Interviewer: The target is a bacterial lactoylglutathione lyase.

Target sequence: MILKDATPNLMVKNVKQTVGFYTSILGFDLVGSVPLPESEELVFAMVRSGNVMFMFQQEASIKEEYPQLVKFPQGGGLTFYIHVSDIQALYDKLKGKTTIAKEMHDTFYGSTDFAIEDCNGYILTFSQDNKQ

Starting binder: MSEEEIQEILDFIEKNKKDVIKRLAQIPNKKVPRRKFKRILPLFKKIFLIYAKGELDFDETLDEIKELFKKIYDILEEPN

Predicted starting complex, target first:
Amino acid sequence: MILKDATPNLMVKNVKQTVGFYTSILGFDLVGSVPLPESEELVFAMVRSGNVMFMFQQEASIKEEYPQLVKFPQGGGLTFYIHVSDIQALYDKLKGKTTIAKEMHDTFYGSTDFAIEDCNGYILTFSQDNKQ
Amino acid sequence: MSEEEIQEILDFIEKNKKDVIKRLAQIPNKKVPRRKFKRILPLFKKIFLIYAKGELDFDETLDEIKELFKKIYDILEEPN
Repeated sequence: MILKDATPNLMVKNVKQTVGFYTSILGFDLVGSVPLPESEELVFAMVRSGNVMFMFQQEASIKEEYPQLVKFPQGGGLTFYIHVSDIQALYDKLKGKTTIAKEMHDTFYGSTDFAIEDCNGYILTFSQDNKQ
Repeated sequence: MSEEEIQEILDFIEKNKKDVIKRLAQIPNKKVPRRKFKRILPLFKKIFLIYAKGELDFDETLDEIKELFKKIYDILEEPN
């Protein structure tokens, strides 16, 4: 097996705002950030919670790195499925602080899920297996 | 990984990031050259990714981060 893991790099308009959302509301830790030269504006950041890691890159910067992205809007075409412990505590923490994209529900395959929309429009689905 | 080893990596990253930013700011009355910044940014991405994964042998992790910062400093030393 050659592949080891994957870390998403999300195209965002405002990196600092996104870091604030993920750290202050979702409870991630900031791993590091890169400012634009002579600016307090961030071009890149990375956050982590346990094994879950996200990178955020300013739209202009990531489109320059990958010109193929010029034709795509941010937030479209993908969602994230995140396994969590104690989904009720997470829901109680996030309800009223985030846009709920899908309310808490039981799935036919044995999990309890809910979803939010982050400050950029990315959908995060949180899931806990009903076992235990 | 011990708390001391984690803190050593964090201290090294922070110190060397500040050194890079300081050297970038040494170009008076001019923006940092775009071509240098475009080459430096991917190296920072690698540094943060390596640290965040924390699954590597500590000595190998620190050595790889040192090599990436060395590459950043070499880019900054190039003629503008």

Designer: Every structure and binding outcome here is a computed prediction rather than a measurement.

Interviewer: What happens with R34L and F37R, in the binder's second helix?

Designer: Together they are predicted to destabilize the complex. L34 still touches target E64 but cannot form arginine's salt bridge. F37 lies against target V34, L36, P37 and V43, whereas R37 reaches only P37, and binder L41 also loses V43. A charged side chain probably suits that nonpolar patch poorly, though either mutation could be responsible.

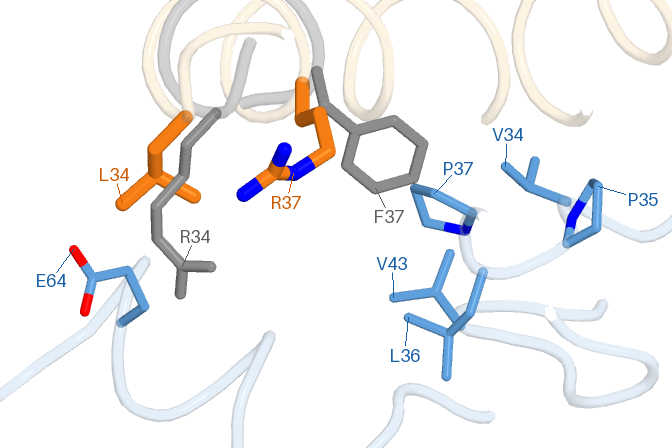
F37R and R34L near target V34, L36, P37, V43 and E64, with old side chains gray, new ones orange and target residues blue. Each close-up shows one of several predicted models, with close polar atoms joined by dashes; the description keeps to bonds found in a majority of the models.

Interviewer: How about K45S with K53L, farther along that helix?

Designer: This design is expected to hurt. S45 stays against target F44 but gives up lysine's hydrogen bond to Q57 and salt bridge to E65. L53 keeps target M53 and loses the salt bridge to D5. Leaving those acidic residues unpaired is a plausible cost.

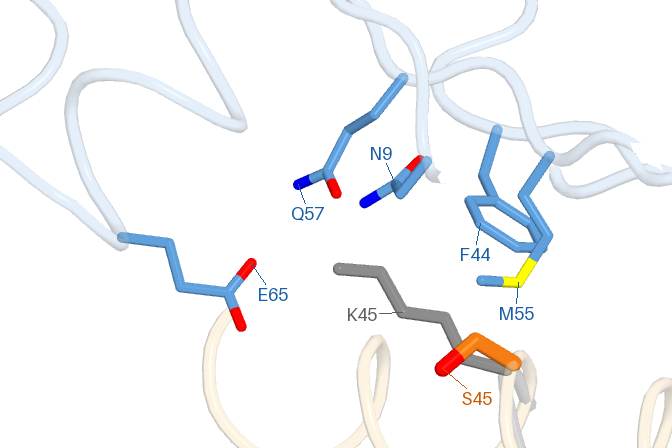
K45S with target F44, Q57 and E65.

Interviewer: And K38H alone?

Designer: It is predicted to destabilize the complex. K38 rests against target E64 and pairs with its charge, while histidine makes no lasting contact. Being shorter and mostly neutral, it probably lacks both the reach and the attraction.

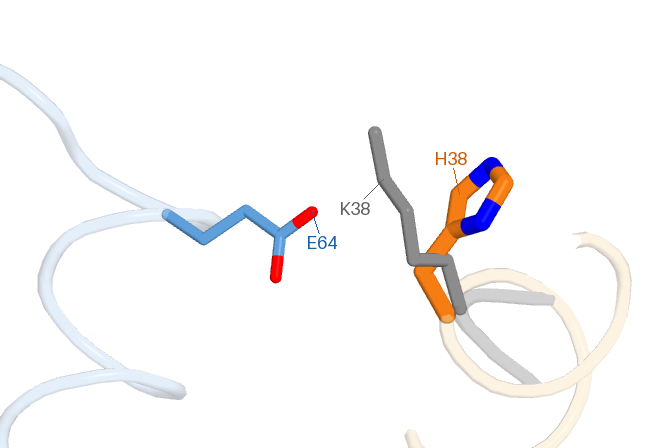
K38H beside target E64.

Interviewer: What does A52I do, toward the end of helix 2?

Designer: The prediction is that it hurts. Alanine touches target V31 and M46, and its backbone hydrogen-bonds to R48. Isoleucine adds packing against target R48 and M53 but loses that bond. Elsewhere, binder L49 gains target M46 and binder L41 loses target F44, suggesting that the bulk shifts how the helix sits.

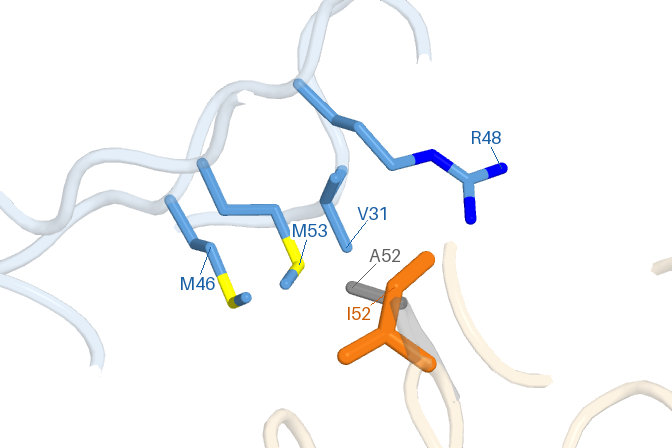
A52I among target V31, M46, R48 and M53.

Interviewer: What about K45L?

Designer: Leucine there is expected to hurt. The binder cannot be placed reliably, so its new contacts are unknown. A hydrocarbon side chain cannot replace lysine's bonds to target Q57 and E65, which suggests that the charged tip matters and also fits the serine design.

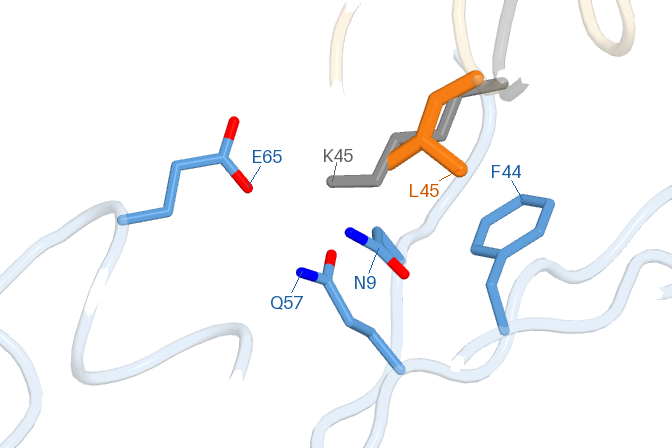
K45L with target N9, F44, Q57 and E65.

Interviewer: Suppose F37Y and F48M come together.

Designer: They are predicted to destabilize the complex, and the modelled arrangement is too uncertain to read. In the baseline, still the starting binder, F48 covers target strand residues G32, S33, V34 and F44. Losing that flat ring could matter, as could adding a hydroxyl at binder position 37.

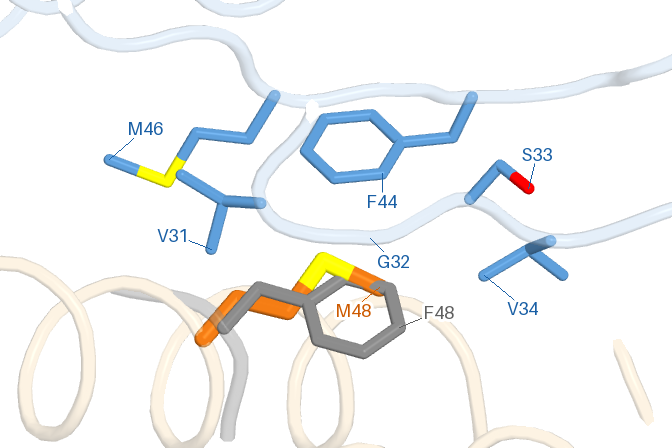
F48M with target G32, S33, V34 and F44.

Interviewer: How does P42N fare, in the middle of helix 2?

Designer: It is predicted to stabilize the complex greatly, and becomes the baseline. Proline has no persistent target contact, and asparagine only grazes target E65. Binder L49 gains target M46, while binder F37 loses target L36. These small changes hardly explain the effect. Proline lacks the backbone hydrogen that a helix uses for bonding, so replacing it may let the main binding helix settle better.

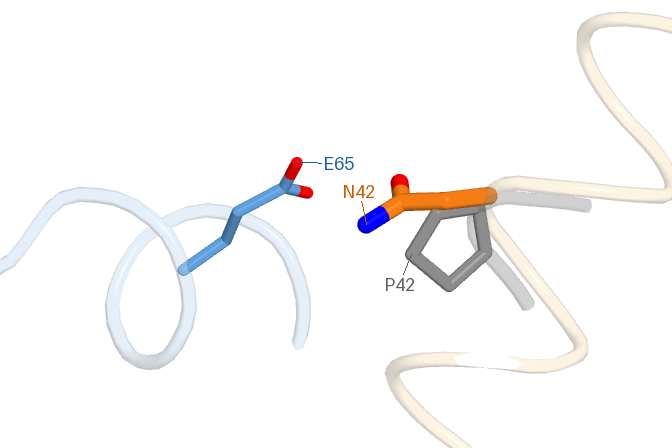
P42N near target E65.

Interviewer: What does L24Y do in helix 1?

Designer: Little change is expected, so the baseline keeps leucine. L24 touches target P37 and tyrosine lets go of it, suggesting that this contact contributes little.

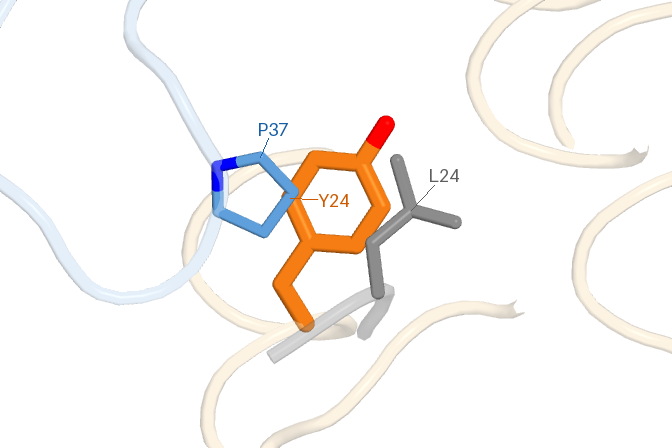
L24Y near target P37.

Interviewer: And N42Q with A52G?

Designer: Predicted stability stays about level, and neither is kept. Q42 hydrogen-bonds to target E65, which asparagine only brushes. G52 loses target V31 but retains the backbone bond to R48. Both mutations could be neutral, or their effects could cancel.

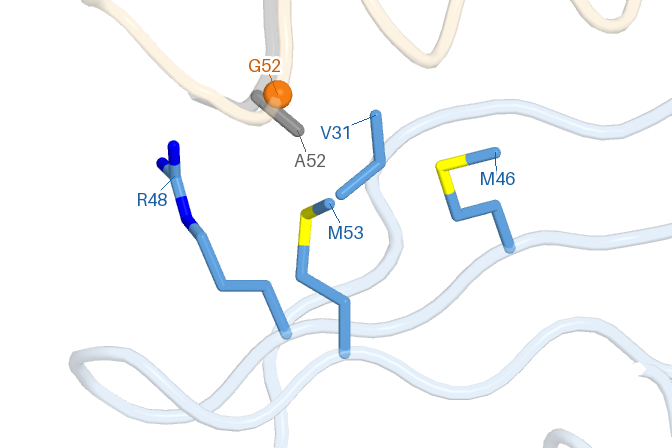
A52G with target V31, M46, R48 and M53.

Interviewer: What comes of A52V plus K53G?

Designer: That combination is expected to hurt. Valine keeps alanine's contacts and adds packing against target M46, R48 and M53. Glycine loses the salt bridge to target D5, although binder E55 also stops sitting near that like charge. Bulk at 52, the missing bridge or glycine's weak helix preference could each contribute.

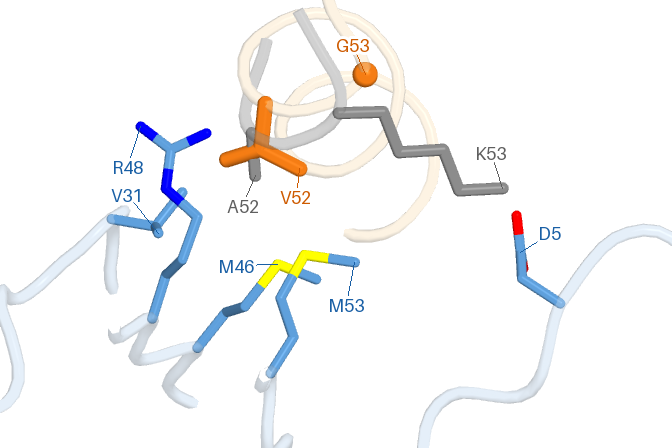
A52V and K53G with target D5, V31, M46, R48 and M53.

Interviewer: What about R34K and R39K, early in helix 2?

Designer: They are predicted to be neutral, and the baseline stands. K34 reproduces arginine's packing and salt bridge with target E64, so either positive residue seems to serve. Binder position 39 has no regular partner on the target before or after.

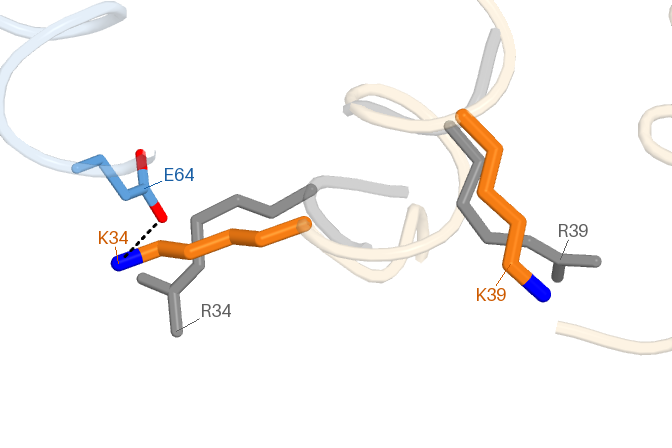
R34K and R39K with target E64.

Interviewer: How do L49N and A52I behave together?

Designer: The predictions have them destabilizing the complex. L49 rests on target T7 and M46, and polar asparagine abandons both. Binder F48 loses target M46 too. I52 adds packing with target R48 and M53, this time keeping its backbone bond. Since A52I alone is expected to hurt the starting binder, the cost of L49N remains unclear.

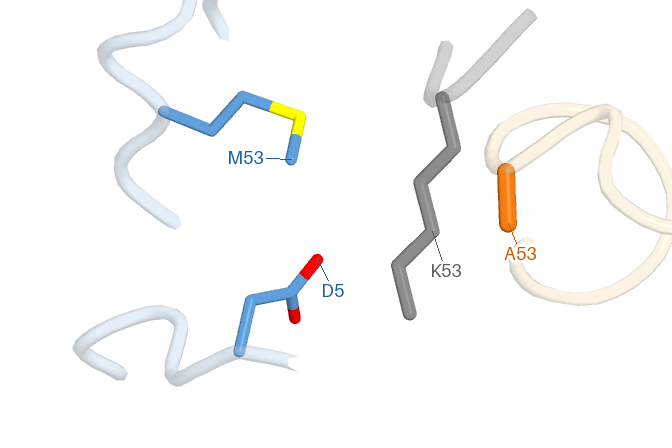
A52I and L49N with target T7, V31, M46, R48 and M53.

Interviewer: What about F44D with K53A?

Designer: A large destabilization is predicted, with no trustworthy placement of the binder. In the baseline, binder F44 lies against target V34, and K53 pairs with target D5. Aspartate would put a charge beside a nonpolar surface, while alanine cannot form the salt bridge. Their shares cannot be separated.

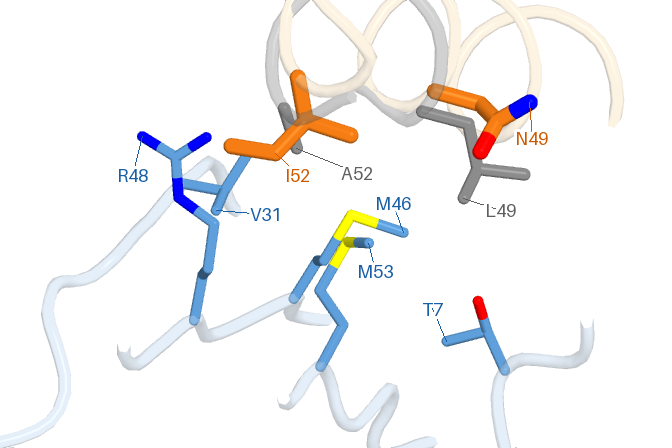
K53A with target D5 and M53.

Interviewer: And A52G by itself?

Designer: It is expected neither to help nor to hurt, so alanine stays. Glycine again gives up target V31 and holds the backbone bond to R48. Staying small seems more important here than the methyl group's contact.

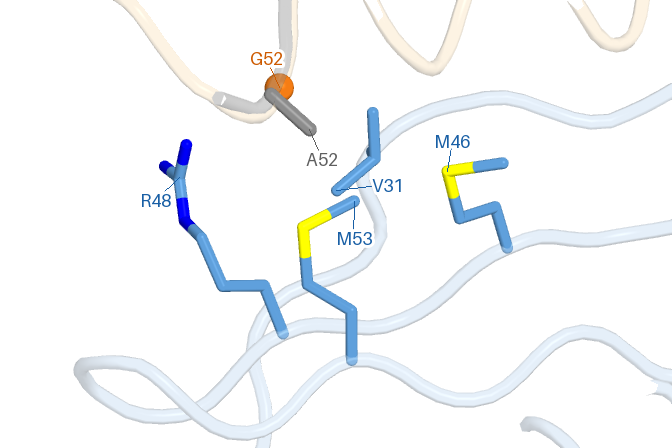
A52G near target V31 and R48.

Interviewer: What happens with P33R in helix 2 and I72M in helix 3?

Designer: The pair is expected to help, and both join P42N in the baseline. Where proline makes no lasting contact, R33 lies against target loop residue E38 and forms a salt bridge with it. Binder F37 regains target L36, and binder F48 picks up target V31. Neither residue at 72 engages the target, so the new charge pair is the likelier explanation, though methionine could affect the binder's fold.

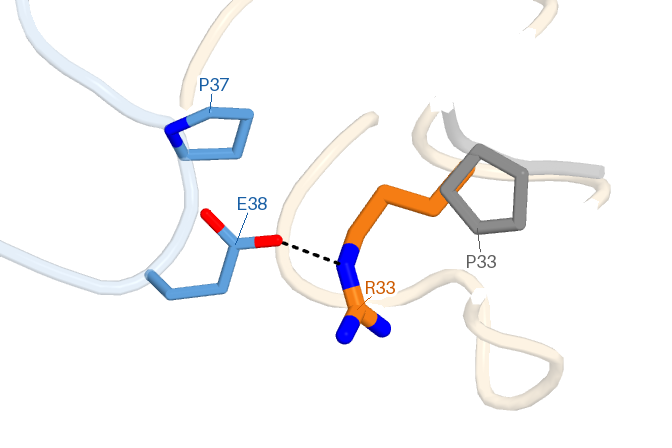
P33R beside target P37 and E38.

Interviewer: How about L24F with Y51R?

Designer: These are predicted to destabilize the complex. F24 touches target P37 as leucine does, while R51 trades tyrosine's packing on target V31 for a hydrogen bond to its backbone. Binder A25 moves from target P37 to E38, and binder R33 loses E38 altogether. Either the lost ring or the broken salt bridge may account for it.

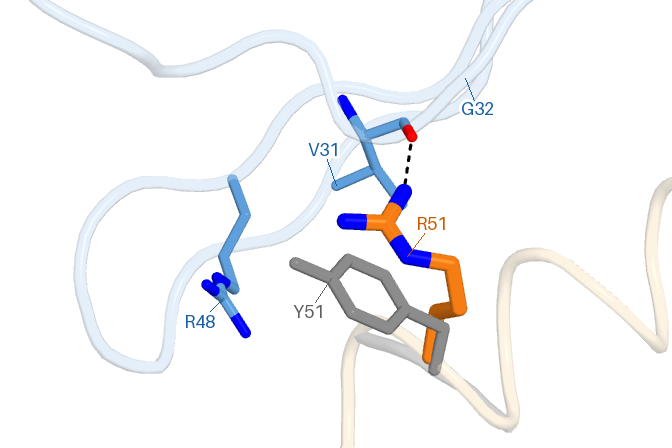
Y51R with target V31, G32 and R48.

Interviewer: What do I21W, in helix 1, and F37M do?

Designer: They are expected to hurt badly. Tryptophan extends isoleucine's contact with target P35 to V34 and P37, but M37 lacks phenylalanine's contact with V34, and binder L24 and A25 both come off target P37. The large ring may pry helix 1 from the target loop, though methionine could share the blame.

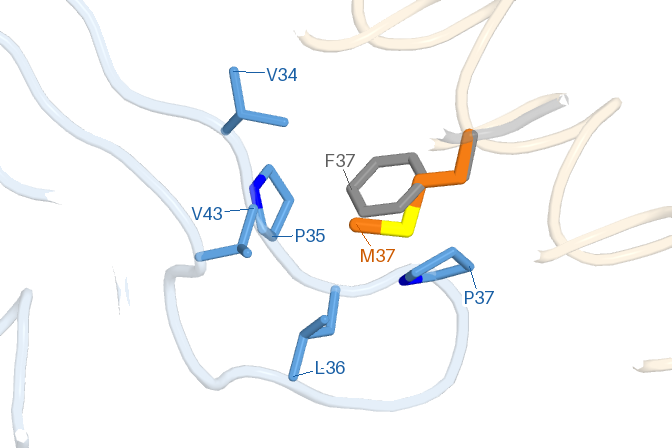
F37M with target V34, P35, L36, P37 and V43.

Interviewer: And F37W with K53L?

Designer: The complex is predicted to be destabilized. W37 keeps target L36, P37 and V43 but misses V34, while binder L41 loses target V43 and binder F48 loses target V31. L53 touches target D5 and M53 without a salt bridge. An oversized ring and a missing charge are both possible causes.

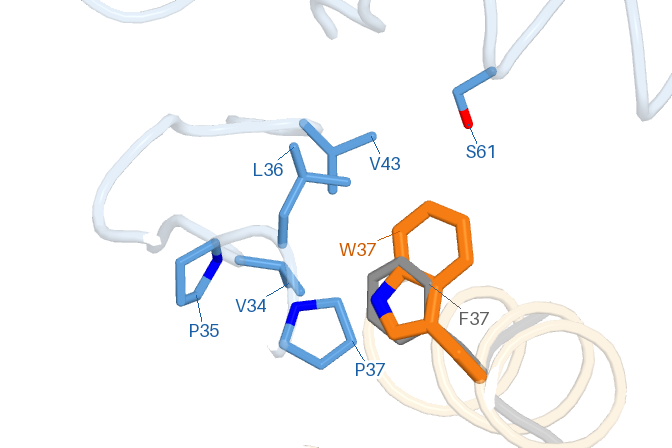
F37W with target V34, L36, P37 and V43.

Interviewer: What does L68H do in helix 3?

Designer: No appreciable change is predicted, and it is not kept. Neither side chain has a stable contact with the target, which probably explains the indifference.

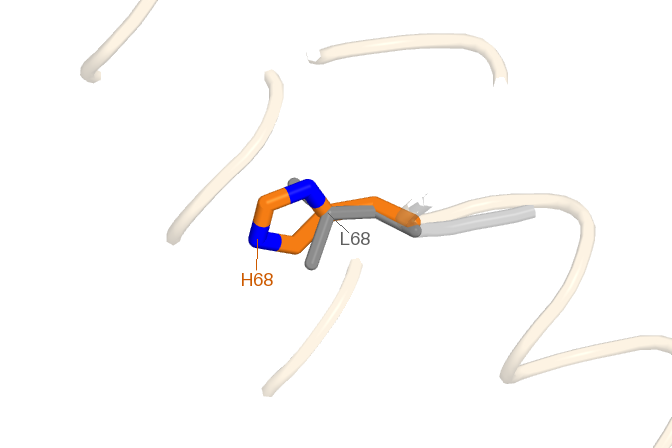
L68H, with no target residue close enough to draw.

Interviewer: Which design comes out best overall?

Designer: The one carrying P33R, P42N and I72M. It is predicted to form a far more stable complex than the starting binder, with a confidently modelled interface.

Final binder: MSEEEIQEILDFIEKNKKDVIKRLAQIPNKKVRRRKFKRILNLFKKIFLIYAKGELDFDETLDEIKELFKKMYDILEEPN

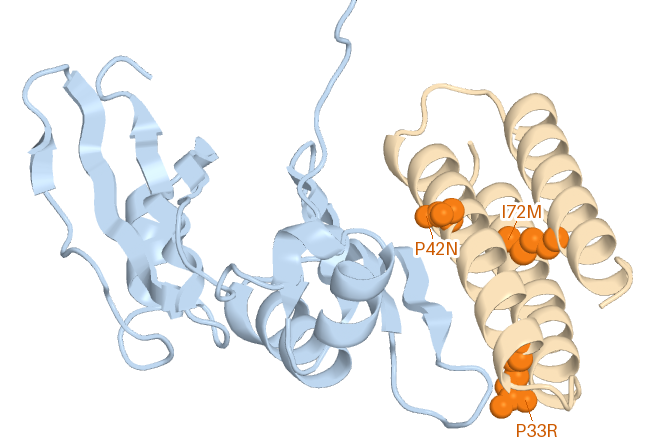
The whole final complex, with the target pale blue, the binder pale orange and side chains that differ from the start as orange spheres.

Interviewer: So what does this target want from a binder?

Designer: The predictions favor a helix with a nonpolar face and no proline at 42. Binder F37, L41, F44 and F48 gather around target V34, with L49 on target M46 and Y51 on target V31. From helix 1, I21, L24 and A25 meet target P35 or P37. Phenylalanine looks safest at binder 37, although every replacement comes with another mutation. Position 52 favors alanine or glycine, its backbone bonded to target R48.

Around that face, they favor long positive side chains opposite the target's acids: binder K38 at E64 and K45 at E65 and nearby Q57, and, on evidence from paired mutations only, R33 at E38 and K53 at D5. They disfavor removing those charges, putting charge into the nonpolar face, and adding bulk at 52 or possibly 21, even when the larger residue touches more of the target.